Scientist: The target is a Cupin 2 conserved barrel domain-containing protein from Hyphomicrobiales: MTDRHGLQLAAERGLTLDDVGSTILLDNAHVRIWEVKIAPGETLGWHIHYHPYVVIAVTGGRNEIETIFGERRATYEPPGHVVLIDGMRPIHRLTNRDKTTYLARLIELKHIRWIPETAPLPSLERPDTE

The starting design is an 81-residue minibinder: MEEEKEKKIAKKAKKIAKKIVKKLKKKYKKYGIKFTESDFEKIGEAIEPALAQAFPGEDFDVQIDAFFIIMDYLEEELKKQ

Backbone model:
Amino acid sequence: MTDRHGLQLAAERGLTLDDVGSTILLDNAHVRIWEVKIAPGETLGWHIHYHPYVVIAVTGGRNEIETIFGERRATYEPPGHVVLIDGMRPIHRLTNRDKTTYLARLIELKHIRWIPETAPLPSLERPDTE
Amino acid sequence: MEEEKEKKIAKKAKKIAKKIVKKLKKKYKKYGIKFTESDFEKIGEAIEPALAQAFPGEDFDVQIDAFFIIMDYLEEELKKQ
Repeated sequence: MTDRHGLQLAAERGLTLDDVGSTILLDNAHVRIWEVKIAPGETLGWHIHYHPYVVIAVTGGRNEIETIFGERRATYEPPGHVVLIDGMRPIHRLTNRDKTTYLARLIELKHIRWIPETAPLPSLERPDTE
Repeated sequence: MEEEKEKKIAKKAKKIAKKIVKKLKKKYKKYGIKFTESDFEKIGEAIEPALAQAFPGEDFDVQIDAFFIIMDYLEEELKKQ
């Protein structure tokens, strides 16, 4: 369970966790929709998701994701790219590696709220083992 | 000096991207299948971990820059079909 240890580490470091997005656009009983807006070279700080969520990369994106455990990876999103994240990931931060502003919509699905101790983890069945 | 290294990295990344596209076009032509956004995503996930071997001795920031050059090239080729 990577998130339980991540929350402990954040507490030990005195980290303040940020919101998962920049501005709330809509919030009702079913969904919370965020605008994510990150200027070139800037970072959306350490945050954690307690809901499954959809990301729509309005502009497309050239981003770096770093977990609190120091794992780093690049993500590339064509404009309008859509992804569902249906498992709880470790605390992470997102840095815009592009020369233009990253704009996305992040839609939290409120029907499920994850509990770190029992939440589904990101699948290890990803083909990255090959 | 740093500009010269960046040009070398970009040139190598574009070369790699061209080889990938050539192989994909042969594969999809053989089976009559077009290159999709789903294939694009899977290819990106496969390329990122291989960058250390393709750019030995280069730090992660350089590998990331190369990755985006490759993916930009692949995206352009997707638009052409």

How does it sit on the target?

Colleague: Its second and third helices lie against target strands and nearby loops. Binder residues F40, I64, F67, F68 and M71 form a nonpolar face around the target's A74 and Y76. Beside them, binder D61 makes salt bridges to target R72 and R97, and binder D72 pairs with target R62. All structures and binding effects here are computed, and would need experiments to confirm them.

Scientist: Might the mutant with F to S at position 68 be expected to bind more poorly?

Colleague: Yes, far poorer binding is expected. In the template, meaning the best design so far, F68 rests against target R62, N63, A74, Y76 and R97. The mutant cannot be placed reliably, but small, polar serine presumably leaves much of that surface uncovered.

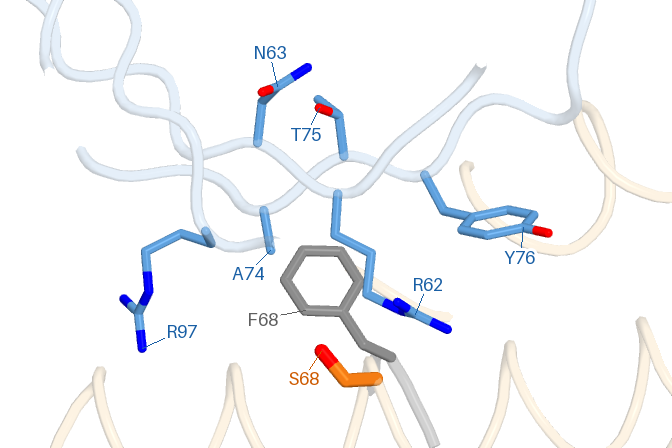
F to S at position 68, with the old side chain gray, the new one orange, and target residues including R62, A74 and Y76 blue. Dashes in these pictures mark polar contacts in a single prediction; the text follows the consensus of the predictions, so the two can differ.

Scientist: Does E to D at position 48, with M to R at position 71, lose or gain affinity?

Colleague: It is predicted to lose a great deal. Binder E48 hydrogen-bonds to the backbone of target A74, and M71 touches target Y76. No dependable arrangement emerges for the mutant. Aspartate may fall short of that backbone, or arginine may suit the ring poorly; the effects cannot be separated.

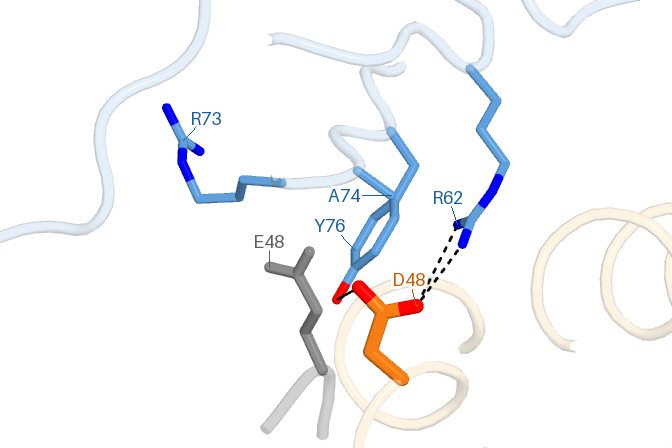
E to D at position 48, shown with target R62, R73, A74 and Y76.

Scientist: Which way does affinity move with E to Y at position 41 and F to S at position 68?

Colleague: Downward, in the prediction. The mutations remove both the glutamate that hydrogen-bonds to target H81 and the ring at 68. Serine was already harmful alone, and with the mutant's placement uncertain, the tyrosine's role is unclear.

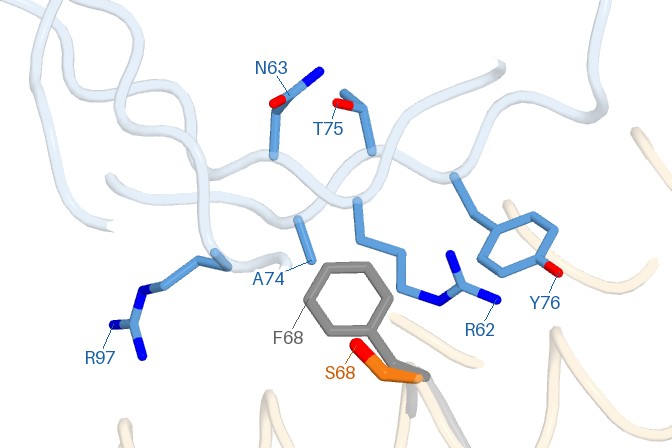
F to S at position 68, overlaid on the template's pose near target R62, A74 and Y76.

Scientist: Should I expect weaker binding from I to S at position 64 with F to Y at position 67?

Colleague: Yes, much weaker binding is predicted. Binder I64 meets target E64, A74 and R97, while F67 meets target A74 and Y76. Both mutations bring hydroxyls into a nonpolar face, where burying them could be costly. The new contacts are unresolved, and neither mutation can be singled out.

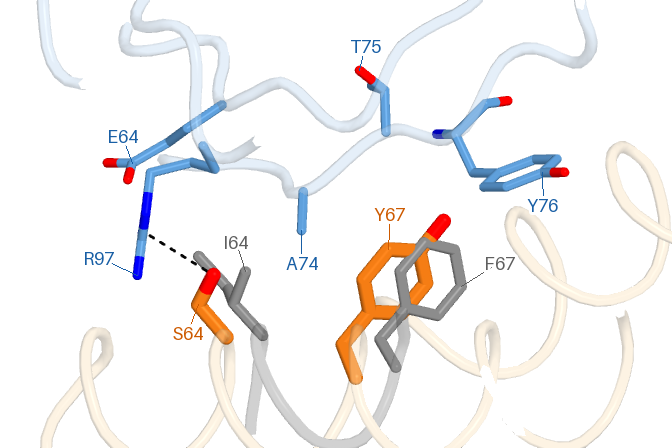
I to S at position 64 and F to Y at position 67, near target E64, A74 and Y76.

Scientist: Is affinity lost or gained with D to N at position 61?

Colleague: The computed affinity falls. Binder D61 sits near the like-charged target E64, but pairs with target R72 and R97. Although the mutant's geometry is uncertain, a neutral amide probably gives up more attraction than it relieves repulsion.

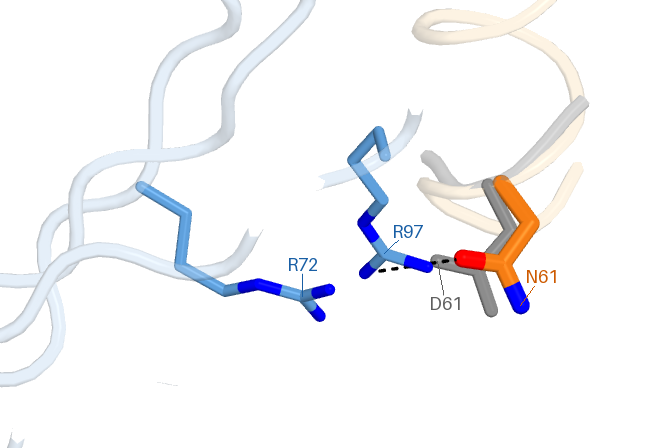
D to N at position 61, beside target R72 and R97.

Scientist: Where does affinity go with E to H at position 45 and F to Q at position 60?

Colleague: Sharply downward, as modelled. Binder E45 only grazes target R126, whereas F60 lies against target R72 and R73. Losing nonpolar cover for those arginines might matter, but the mutations come together and yield no trustworthy complex.

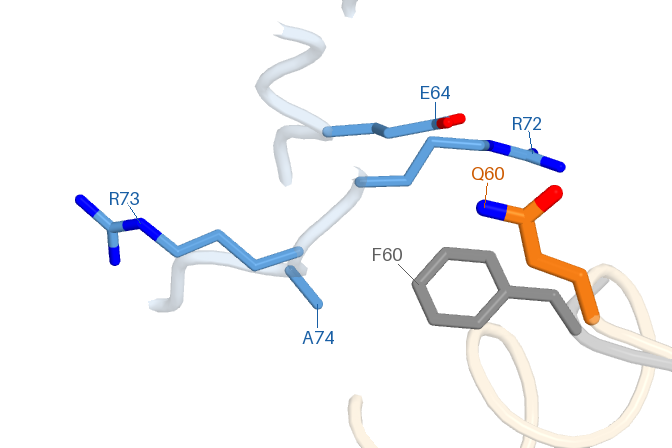
F to Q at position 60, overlaid on the template's pose near target R72 and R73.

Scientist: Might F to N at position 68 bind more poorly?

Colleague: Yes, poorer binding is expected. Where asparagine would settle is unclear. Like serine, it is smaller and more polar than phenylalanine, so it probably cannot replace the ring's broad contact around target A74.

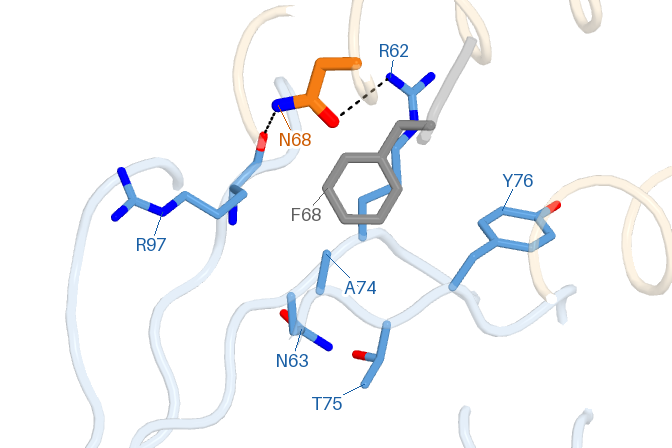
F to N at position 68, among target R62, N63, A74, Y76 and R97.

Scientist: Does E to K at position 48 lose or gain affinity against the template?

Colleague: Neither; predicted affinity is about the same, so the template stays. Lysine keeps the hydrogen bond to the backbone of target A74, though it brings positive charge near target R73. Binder F68 also picks up target T75. Reaching that backbone may matter more here than the sign of the charge.

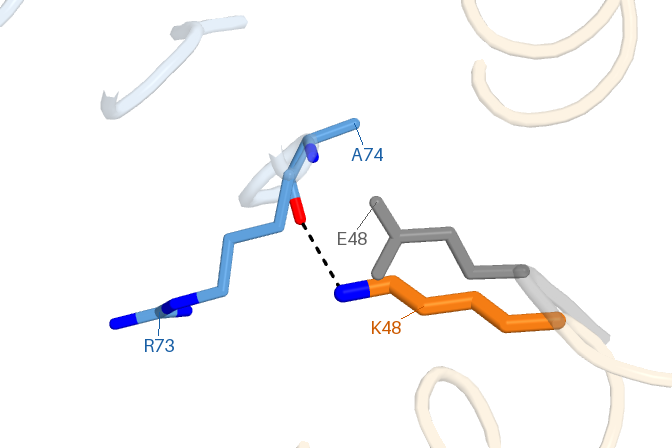
E to K at position 48, beside target R73 and A74.

Scientist: In which direction does D to L at position 72 move affinity?

Colleague: It is expected to drop. Binder D72 forms a salt bridge with target R62, and both touches and hydrogen-bonds to target Y76. The mutant has no well-defined placement, but leucine can supply neither polar interaction, a likely reason for the loss.

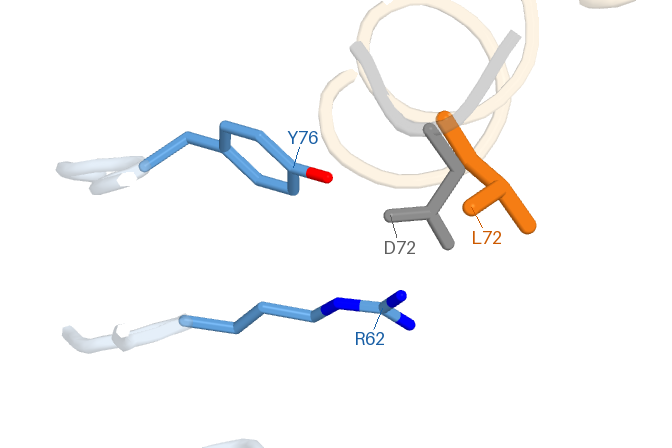
D to L at position 72, beside target R62 and Y76.

Scientist: Would F to Y at position 67 with F to M at position 68 be expected to weaken binding?

Colleague: Yes, a large loss is predicted. Both template rings contact target A74 and Y76. An added hydroxyl, or a flexible chain replacing a flat ring, could disturb that fit. Neither is isolated here, and the mutant's contacts remain uncertain.

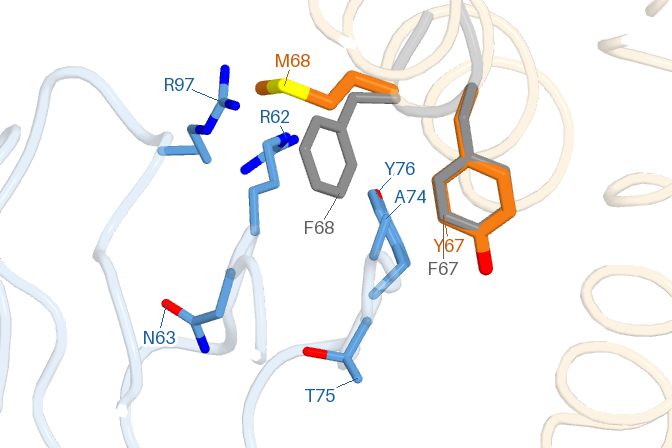
F to Y at position 67 and F to M at position 68, overlaid on the template's pose near target A74, T75 and Y76.

Scientist: Does D to W at position 72 bring a loss or a gain?

Colleague: A large loss of predicted affinity. Like leucine, tryptophan removes the carboxylate that engages target R62 and Y76. Its bulk may also crowd the site, though there is no reliable structure to show that.

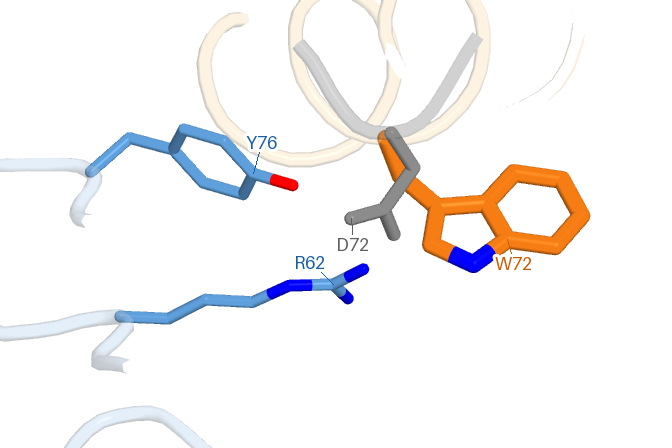
D to W at position 72, beside target R62 and Y76.

Scientist: Which way does affinity move with G to N at position 44?

Colleague: Strongly upward in the prediction, and this mutant becomes the template. Glycine makes no lasting contact, whereas asparagine hydrogen-bonds to the backbone of target Y76. Binder F67 also gains target T75, while F68 loses target Y76. The amide plausibly adds an anchor by satisfying an exposed backbone group on the strand.

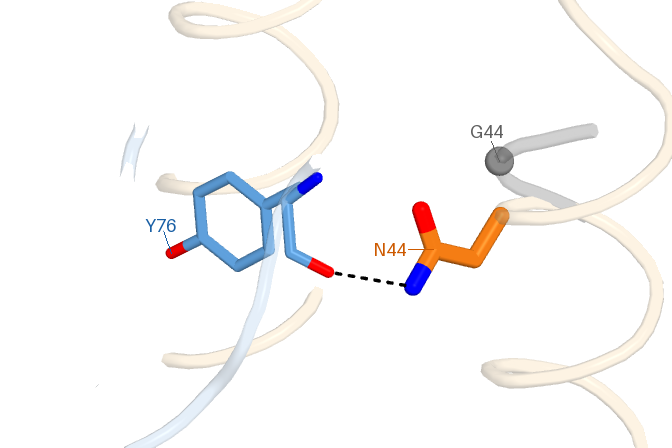
G to N at position 44, beside target Y76.

Scientist: On that template, might I to F at position 64 bind more poorly?

Colleague: Yes, far poorer binding is expected. Isoleucine fits against target E64, A74 and R97, while the mutant finds no convincing fit. Phenylalanine is also nonpolar, so size and shape probably count here.

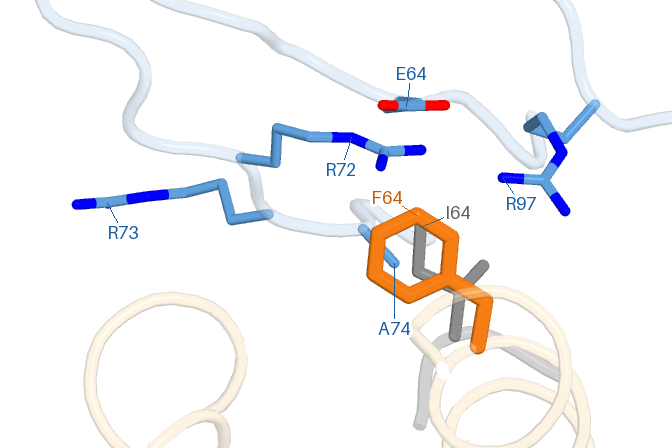
I to F at position 64, near target E64, A74 and R97.

Scientist: Does E to Q at position 48 with F to L at position 60 lose or gain affinity?

Colleague: It gains predicted affinity, and both mutations join N44 in the template. Q48 keeps the backbone hydrogen bond to target A74 and leans on that residue instead of target R73. L60 retains target R72 but gives up target E64 and R73, and binder F68 loses target N63. A neutral amide may suit the backbone well, but this pair alone cannot assign credit.

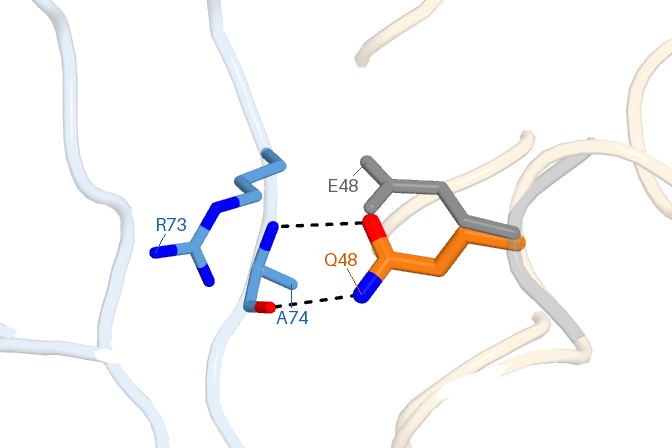
E to Q at position 48, with the old binder overlaid on the new pose beside target R73 and A74.

Scientist: Where does affinity go with Q to G at position 48 and M to V at position 71?

Colleague: Far downward, as computed. Glycine loses the hold on target A74, while valine still touches target Y76. Binder D61 parts from target R97 and E64, and F40 from target P78. New contacts, including a salt bridge from binder E75 to target R62, apparently do not compensate. Both new residues also favor helices less, so either could contribute.

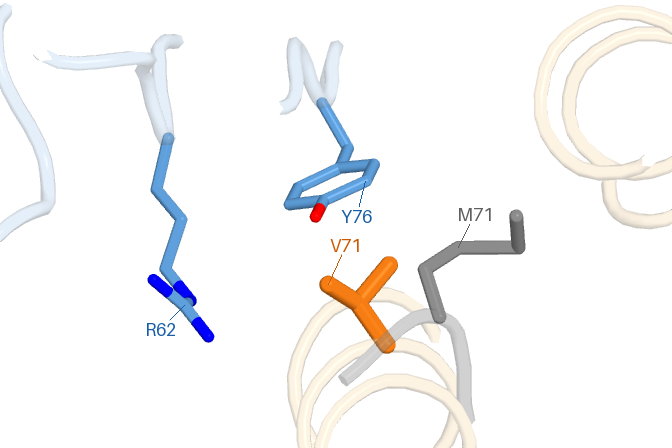
M to V at position 71, near target R62 and Y76.

Scientist: Might L to F at position 60 be expected to bind more poorly?

Colleague: No; predicted binding is similar, and the template keeps leucine. Phenylalanine touches target R73 as well as R72, without evident benefit. That suggests Q48 supplied most of the earlier paired gain.

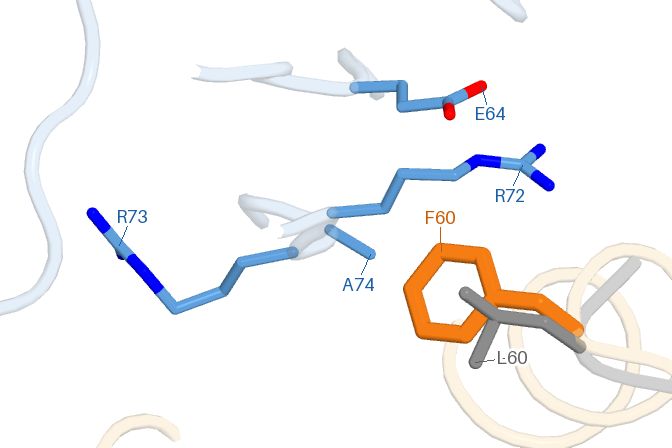
L to F at position 60, near target R72 and R73.

Scientist: Which design comes out best overall?

Colleague: The one with G to N at position 44, E to Q at position 48 and F to L at position 60. It has a confidently modelled interface and is predicted to bind far better than the start: MEEEKEKKIAKKAKKIAKKIVKKLKKKYKKYGIKFTESDFEKINEAIQPALAQAFPGEDLDVQIDAFFIIMDYLEEELKKQ

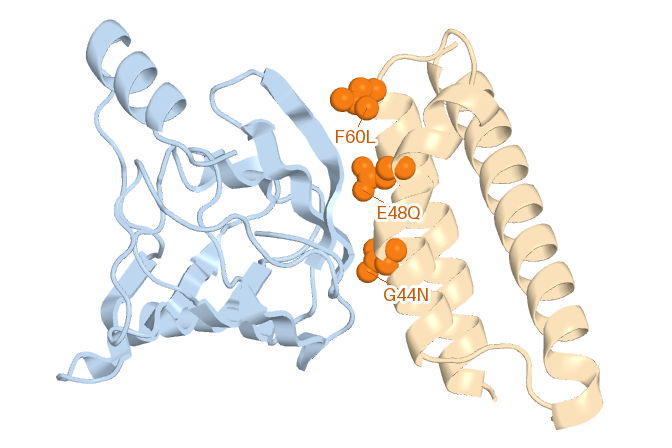
The final complex, with the target pale blue, the binder pale orange, and side chains that differ from the start as orange spheres.

Scientist: What does this target want from a binder?

Colleague: The predictions favor side chains on the second helix that hydrogen-bond to the target's strand backbone: asparagine at 44 for target Y76, and glutamine at 48 for target A74. Glutamate and lysine also reach from 48, though glutamine appears preferable.

On the third helix, they favor a nonpolar face of I64, F67, F68 and M71 around target A74 and Y76, although the evidence for 67 and 71 comes only from paired mutations. Position 60 accepts leucine or phenylalanine. Aspartates belong alongside that face, at 61 for target R72 and R97, and at 72 for target R62 and Y76.

They argue against small polar residues at 68, a bulky ring at 64, neutralizing 61, and hydrophobic replacements at 72.